# Designing a minibinder against a universal stress protein

The starting design is a 94-residue minibinder with no settled way of sitting on its target, a universal stress protein (possibly just one domain of it). The models cannot place it reliably.

Target sequence: MYQRILVPVDDSETSHRALDEAIKFAQDQRAKVRLISVVDLAQFSWGGTEFLDTADLQASLRDAGRKTLQEAQARLKALAVEAETQLVETWGGRVANLIVQEAASWQADIIVMGTHGWSGLDHLILGSVAEGVVRISDVPILMIRSRR

Starting binder: MRLRGRLILEEEEDEEGGRSYEAAVTLLEDGTLILEVSFPTPDGEPIVIILFSKDLEALEDILKAIKFYFYHLLQEDEEDVEDLFERFEREFRR

Predicted structure:
């Protein structure tokens, strides 16, 4: 029985589909969910932007991540699934590492996440984040493939 | 990736023919188990669930945890679901 499910989310269709299945799994297991969104604050500082106000840009990135988490949490709450949220900030770190670190610090039993297409059993193709999580995770991973 | 086994569950729905559910179990050299199950949907887009685990003792727990999911999605009785999981375990141990 799994009781603590970590679900990384963003605003993609893949993430929305994975969240739908995570809700069903959490209802079945009567589990608690922790939603995380990873925001890379270093992504825009490498563009030679010494004339831009990076504080406003970073605030905008944080606000977008918080909005994503709030919308996802509202969906789980509407379906009576207990959910926490955590915005995870990084300065160029690997997203997969941060996901696995959050799973460990929160004591998740399983990670539920989406992945983009693969071509079947002989050609399992994962996105770079999903591949990283599979390589380094200490807990099981349940992946949901959306279209393709 | 190395394919270790494949299971097909066929279902007769009506005169339009049956549906089949495929499951595959792969054991990688580092001990990682990959369980892939494809579930059909009414609009023809399958839902594919892929389970990754590196702990073989956790495998039974994982299979038990997703058994209810199979029950719900496949609408199979408990005996048929148990038989499916026994076939997974046989292919896994090879």
């Amino acid at each position: 029985m799994y009781q603590r499910i970590l679900v990384p989310v963003d605003d993609s269709e893949t993430s929305h589909r994975a969240l739908d299945e995570a809700i069903k799994f959490a209802q079945d297991q009567r589990a608690k969910v922790r939603l995380i969104s990873v925001v890379d604050l270093a992504q825009f500082s490498w563009g030679g932007t010494e004339f831009l106000d990076t504080a406003d840009l970073q605030a905008s990135l944080r606000d977008a991540g918080r909005k994503t988490l709030q919308e996802a949490q509202a969906r789980l709450k509407a379906l009576a699934v207990e959910a926490e949220t955590q915005l995870v900030e990084t300065w160029g770190g690997r997203v997969a590492n941060l996901i696995v670190q959050e799973a460990a610090s929160w004591q998740a039993d399983i990670i539920v996440m989406g992945t983009h297409g693969w071509s079947g059993l002989d050609h399992l193709i994962l996105g770079s984040v999903a591949e990283g999580v599979v390589r380094i995770s200490d807990v099981p991973i349940l992946m949901i493939r959306s279209r393709r | 990736m190395r394919l270790r086994g494949r299971l097909i569950l066929e279902e007769e729905e009506d005169e339009e023919g049956g549906r089949s559910y495929e499951a595959a179990v792969t054991l990688l050299e580092d001990g990682t188990l990959i369980l892939e199950v494809s579930f059909p949907t009414p609009d023809g887009e399958p839902i594919v669930i892929i389970l990754f685990s590196k702990d073989l003792e956790a495998l039974e727990d994982i299979l038990k945890a997703i058994k209810f999911y199979f029950y719900h999605l496949l609408q199979e009785d408990e005996e048929d679901v148990e038989d499916l999981f026994e076939r997974f375990e046989r292919e896994f141990r090879r």

Every structure and outcome here comes from computer predictions of the complex and its interface, and none is measured. Each mutant is built on the best design so far, the baseline, and compared with it. All replacements are in the binder.

1. Think of Lys54 to Ala as a predicted downgrade to binding. It removes a positive charge from a binder loop, but neither version docks reliably, so no contact explains the drop.

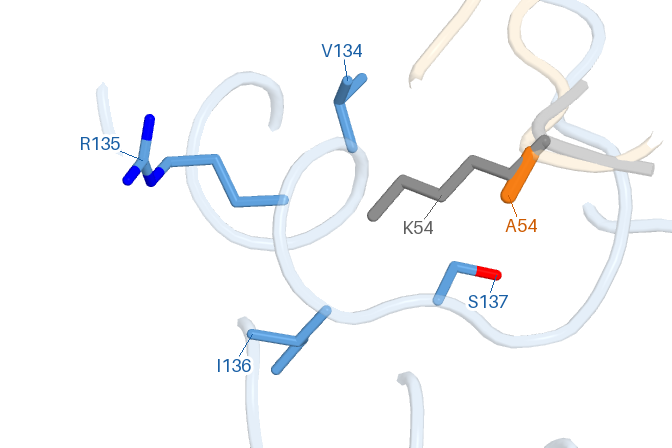
Lys54 to Ala beside target Val134 through Ser137, with the old side chain gray, the new one orange and target residues blue. The close-ups each come from a single predicted structure, whose polar contacts are dashed; only those that persist from model to model count as bonds in the text.

2. The binder with Arg6 to Phe, Ile34 to Thr and Glu36 to Tyr should bind about as well as the baseline. The new side chains on the first and third strands leave its placement just as uncertain, and the starting design stays.

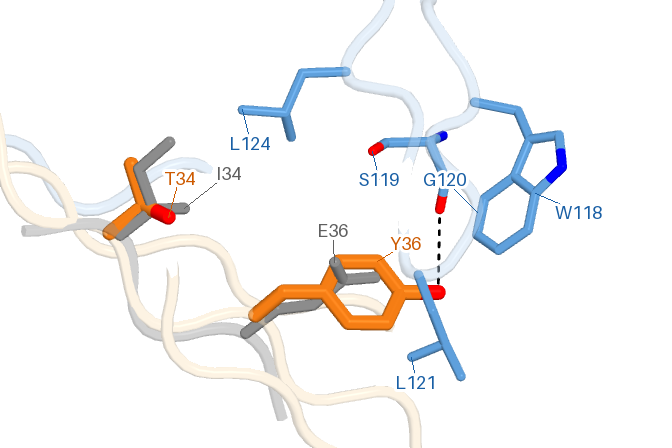
Glu36 to Tyr and Ile34 to Thr, with target Trp118, Leu121 and Leu124.

3. In the Ser38 to Ala mutant, the modelled interaction is strengthened. The binder now takes a definite position, with Ala38 on its third strand grazing Leu121 in a target loop. Dropping a hydroxyl may suit that greasy neighbor, though so light a touch hardly explains the whole change. This becomes the baseline.

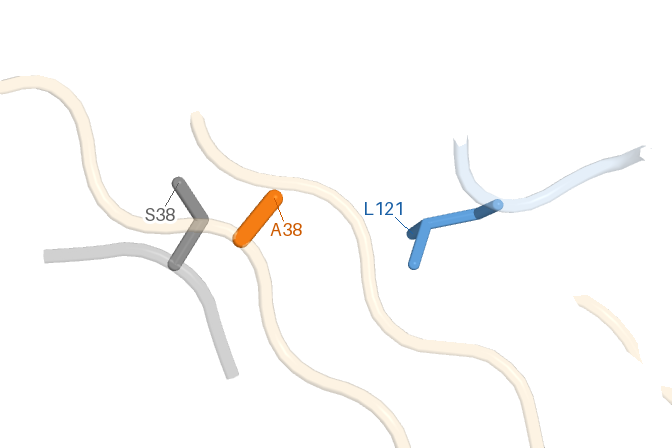
Ser38 to Ala, with target Leu121.

4. Think of Glu36 to Arg as a downgrade to predicted binding. Glu36, also on the third strand, rests against target Leu121, and with arginine there the binder loses its defined position. The reversed charge or extra length may be responsible, but the old contact does not tell us which.

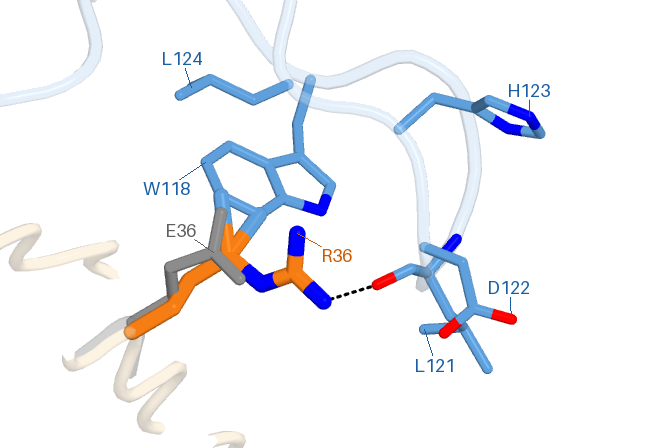
Glu36 to Arg, with target Trp118 and Leu121 through Leu124.

5. The binder with Asp43 to Glu, Ala65 to Lys and Phe68 to Asp is expected to bind less tightly than the baseline, and it no longer docks reliably. Asp43 is a loop residue with no lasting contact. On the binder's first helix, Ala65 meets target Tyr2 and Phe25, while Phe68 lies against target Lys24, Phe25 and Asp28. Swapping that ring for an acid near Asp28 looks costly, though the replacements are not tested separately.

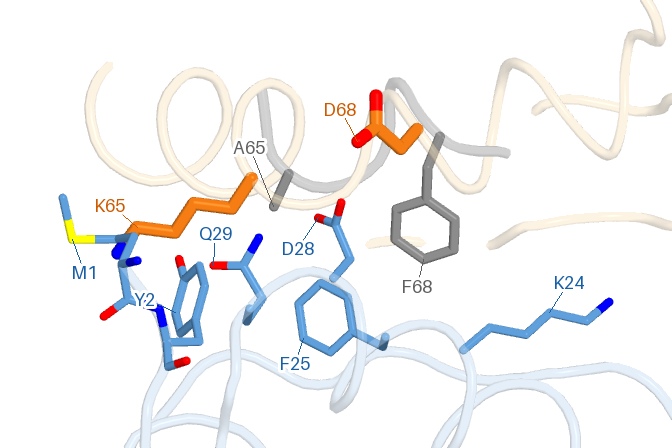
Ala65 to Lys and Phe68 to Asp, overlaid on the earlier pose, with target Tyr2, Lys24, Phe25 and Asp28.

6. In the Ile50 to Gly mutant, the predicted interaction is greatly weakened. Ile50, on the fourth strand, touches target Leu124 and forms a backbone hydrogen bond with target Met143. With glycine, the binder has no dependable placement. Glycine could still make that bond, so the likelier problems are the missing hydrophobic side chain and a floppier strand.

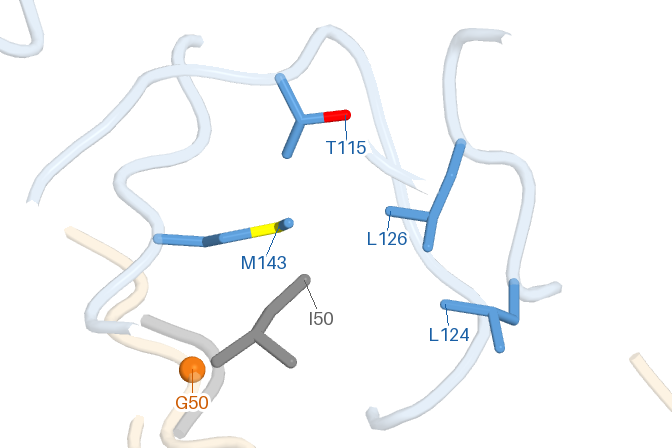
Ile50 to Gly, with target Leu124, Leu126 and Met143.

7. Think of Ile50 to Ala, Leu51 to Arg and Asp61 to Glu as a large predicted downgrade. The defined pose disappears, along with the contacts of Ile50 with target Leu124 and Met143, Leu51 with target Leu142, and helix residue Asp61 with target Tyr2. Shrinking one hydrophobic strand residue and charging the next plausibly spoils the fit, although the blame cannot be divided.

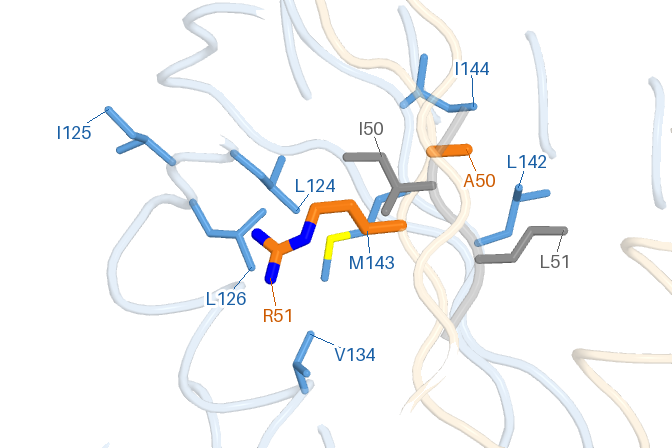
Leu51 to Arg and Ile50 to Ala, overlaid on the earlier pose, with target Leu124, Leu142 and Met143.

8. The binder with Ala23 to Gly, Glu45 to Lys and Tyr69 to Ala should bind far more weakly than the baseline, and its position becomes uncertain. In the baseline, strand residue Ala23 brushes target Leu121, loop residue Glu45 sits against target Arg147, and helix residue Tyr69 meets target Glu21 and Leu142. A looser strand, like charges side by side and a missing ring could each contribute.

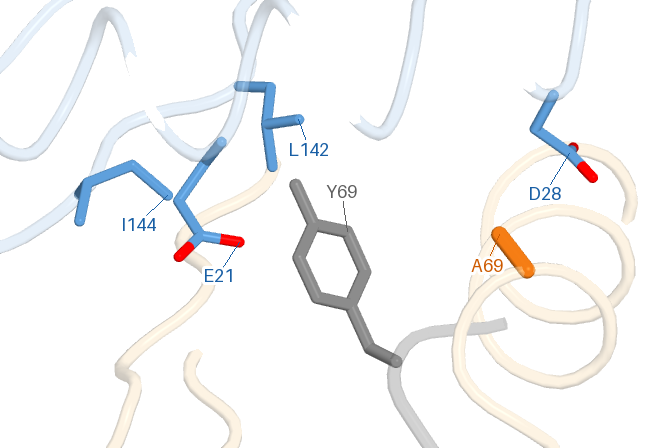
Tyr69 to Ala, overlaid on the earlier pose, with target Glu21, Asp28, Leu142 and Ile144.

9. In the mutant with Val48 to Asp, Ile62 to Leu and Ala65 to Arg, the computed interaction is greatly strengthened. On the fourth strand, Asp48 keeps valine's backbone hydrogen bond with target Arg145, gives up contact with target Trp118, and adds salt bridges to target Arg145 and Arg147. An acid is a natural match for those arginines, though all three replacements share the credit. On the helix, Leu62 keeps touching target Pro140 and also reaches Tyr2. Arg65 leaves target Phe25, lies against target Met1 and Tyr2, and makes a backbone hydrogen bond to target Gln29. All three carry forward.

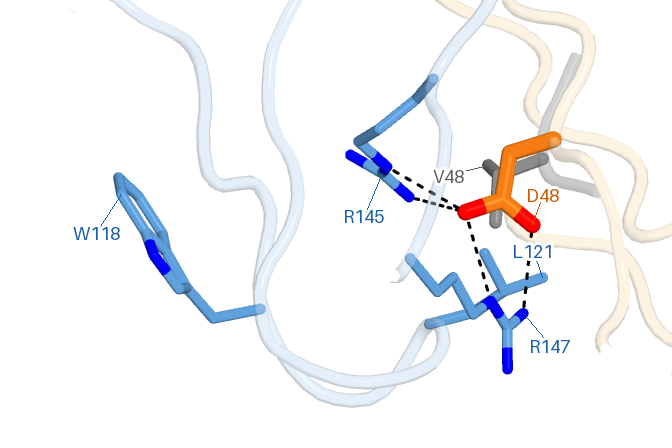
Val48 to Asp, with target Trp118, Arg145 and Arg147.

10. Think of Thr26 to Arg, Glu36 to His and Ala58 to Thr as a modelled downgrade. Arg26, on the second strand, adds a hydrogen bond to the backbone of target Leu121, and helix residue Thr58 picks up target Pro140. But His36 lacks the salt bridge that Glu36 now makes with target Arg145, and the binder's Arg6 slips off target His123 and Leu124. These losses seem to outweigh the gains.

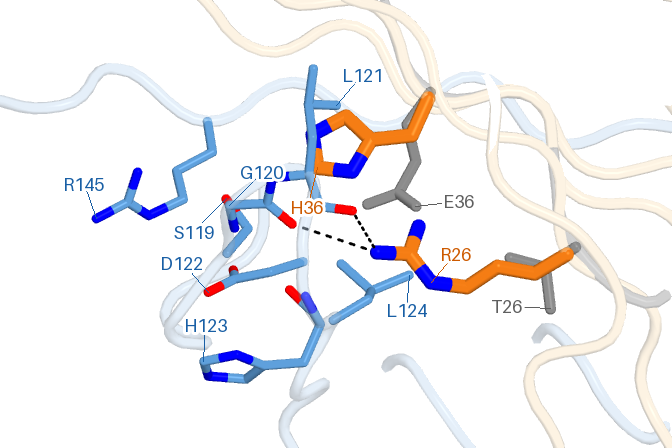
Glu36 to His and Thr26 to Arg, with target Ser119 through Leu124 and Arg145.

11. The binder with Glu22 to His, Ala24 to Ser and Tyr69 to Phe is predicted to bind less tightly than the baseline. Replacing Glu22 removes a like-charge encounter with target Asp122, but both second-strand positions lose touch with target Leu121. Without a hydroxyl, Phe69 cannot make tyrosine's hydrogen bond to target Glu21. It stays against target Lys24 and Asp28 while leaving Phe25 and Leu142. The hydroxyl may help seat the ring, though this mutant does not isolate it.

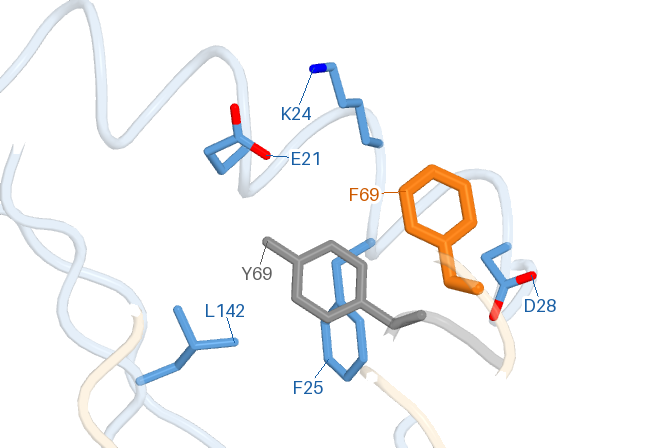
Tyr69 to Phe, with target Glu21, Lys24, Phe25, Asp28 and Leu142.

12. In the mutant with Ile8 to Arg, Leu62 to Asp and Ile66 to Val, the predicted interaction is strengthened. Arg8, on the first strand, keeps isoleucine's contact with target Leu121 and adds a salt bridge to Asp122, as suits a long side chain with a charged tip. On the helix, Asp62 stays against target Pro140 and now hydrogen bonds to Tyr2, while the smaller Val66 keeps target Phe25 but releases Tyr2. The new polar pairings probably help, and the trio becomes the baseline.

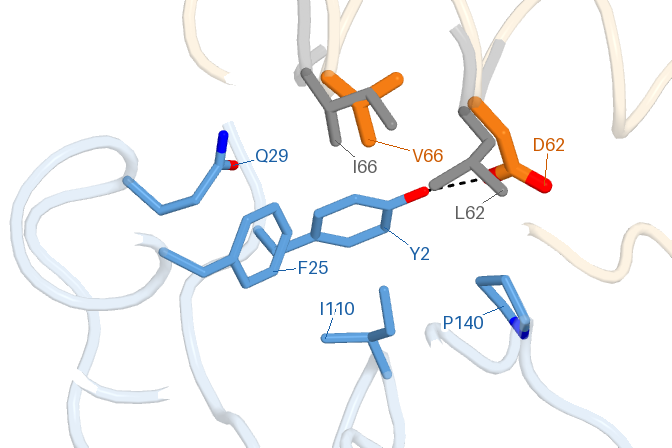
Ile66 to Val and Leu62 to Asp, with target Tyr2, Phe25 and Pro140.

13. Think of Thr26 to Arg, Glu36 to His and Leu63 to Val as a large downgrade in the predictions. Helix position 63 has no lasting contact either way. Arg26 leaves target Leu124 and hydrogen bonds to the backbone of Gly120 and Leu121, while His36 again lacks the salt bridge to target Arg145. The binder's Arg6 gains a salt bridge to target Asp122 but loses its hold on Leu121, His123 and Leu124. Perhaps Arg26 competes with it for that loop.

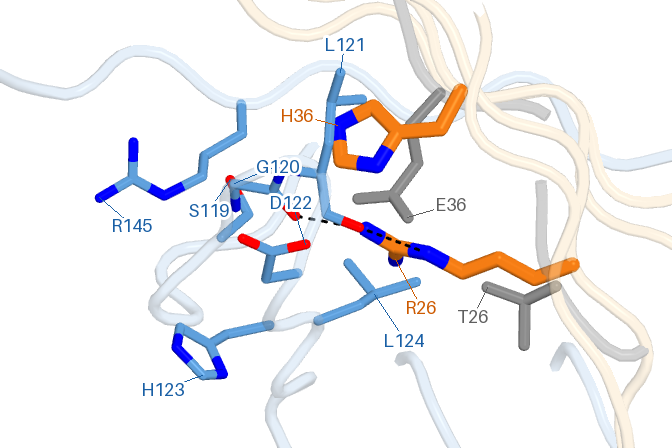
Glu36 to His and Thr26 to Arg, with the target's Ser119 to Leu124 stretch and Arg145.

14. The binder with Thr26 to Arg, Glu36 to His and Tyr69 to Pro should bind far less tightly than the baseline. Arg26 again takes up the target's Leu121 backbone as the binder's Arg6 lets go, and the salt bridge from position 36 is absent. Pro69 also abandons tyrosine's hydrogen bond to target Glu21 and its contacts with Lys24, Phe25 and Asp28. Proline tends to distort helices, so both the strand and helix contacts probably suffer.

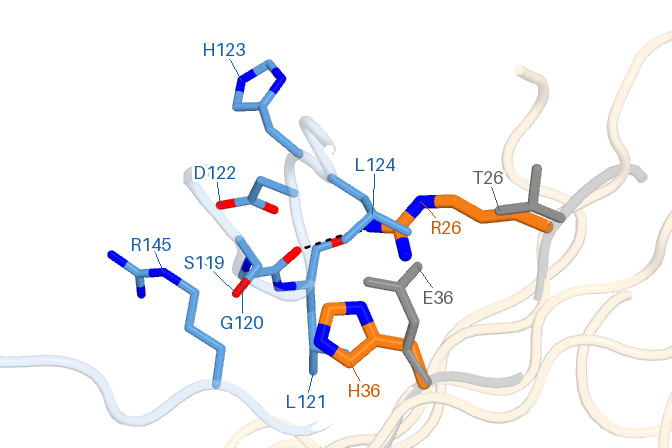
Glu36 to His and Thr26 to Arg, shown with target Gly120, Leu121, Leu124 and Arg145.

15. In the Ser53 to Ala mutant, the modelled interaction is greatly weakened. Neither side chain at this fourth-strand position holds on to the target, so direct contacts do not explain the result. Elsewhere, the binder's Arg6 loses target His123 and Leu124, and its Arg8 loses target Leu121. Serine may support the binder's own shape.

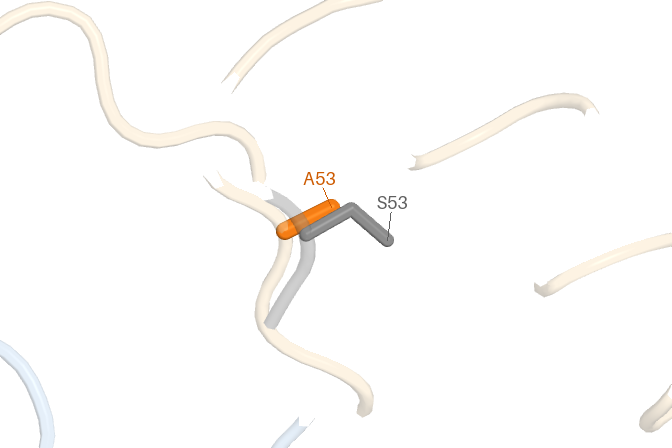
Ser53 to Ala, with no target residue close enough to be drawn.

16. Think of Leu28 to Phe, Ile47 to Leu and Tyr69 to Pro as an expected downgrade. On the strands, Phe28 sits more firmly against target Leu124, and Leu47 keeps target Ile144 while adding Glu21. However, Pro69 again loses tyrosine's contacts with the target helix, and the binder's Met1 and Phe52 both leave target Leu126. The added contacts apparently fail to compensate.

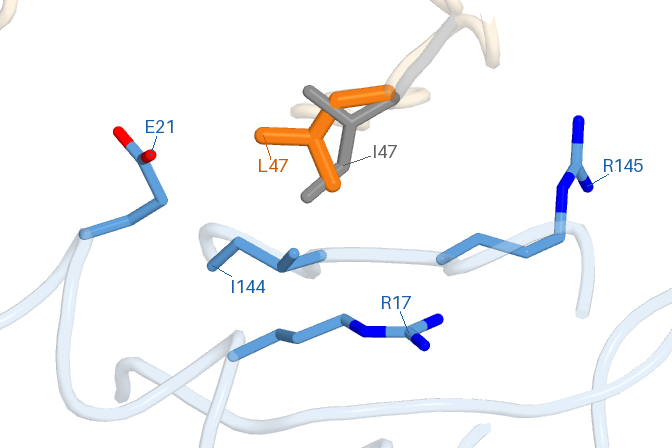
Ile47 to Leu, with target Arg17, Glu21, Ile144 and Arg145.

The best design overall is mutant 12. It carries Ile8 to Arg, Ser38 to Ala, Val48 to Asp, Ile62 to Asp, Ala65 to Arg and Ile66 to Val. Its interface is modelled with confidence, and its predicted binding is far better than that of the starting design.

Final binder: MRLRGRLRLEEEEDEEGGRSYEAAVTLLEDGTLILEVAFPTPDGEPIDIILFSKDLEALEDDLKRVKFYFYHLLQEDEEDVEDLFERFEREFRR

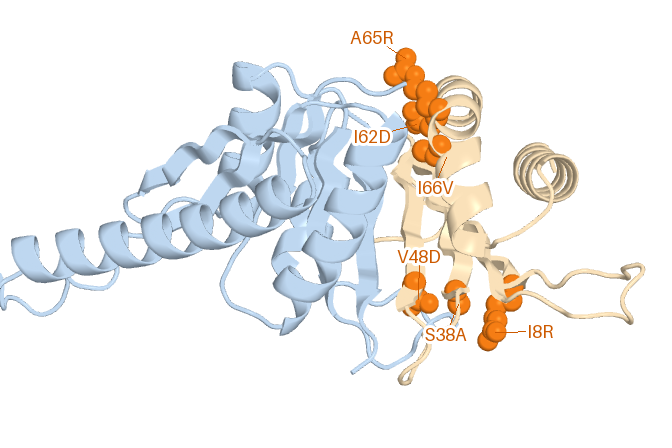
The final complex, with the target pale blue, the binder pale orange and side chains that differ from the start as orange spheres.

## What this target wants from a binder

The predictions favor a strand laid along the target's own. Binder residues 48, 50 and 52 pair by backbone hydrogen bonds with target Arg145, Met143 and Ile141. Large hydrophobic side chains suit this strand: Ile47 and Ile49 meet target Ile144, Ile50 tolerates glycine poorly, and Phe52 covers target Leu126 and Val134, which the binder's Met1 also touches.

They also favor matched charges. The binder's acidic Glu22, Glu36 and Asp48 engage target Arg145 and Arg147, while its Arg8 pairs with target Asp122. Along the target's Leu121 to Leu124 loop, the preferred design has a small Ala38, a hydrophobic Ile34 and an Arg6 that bonds to the loop's backbone.

On the binder helix, the models prefer Tyr69, with its ring against target Phe25 and its hydroxyl available to Glu21. Val66 adds hydrophobic contact with target Phe25, while polar Asp62 and long Arg65 flank target Tyr2. Most of these preferences come from grouped replacements or contacts alone, so individual contributions remain uncertain.

The predictions argue against shrinking Ile50, putting arginine at 36, combining Arg26 with His36, or making changes that include replacing Tyr69. They also favor keeping Ser53, even though it makes no lasting contact with the target.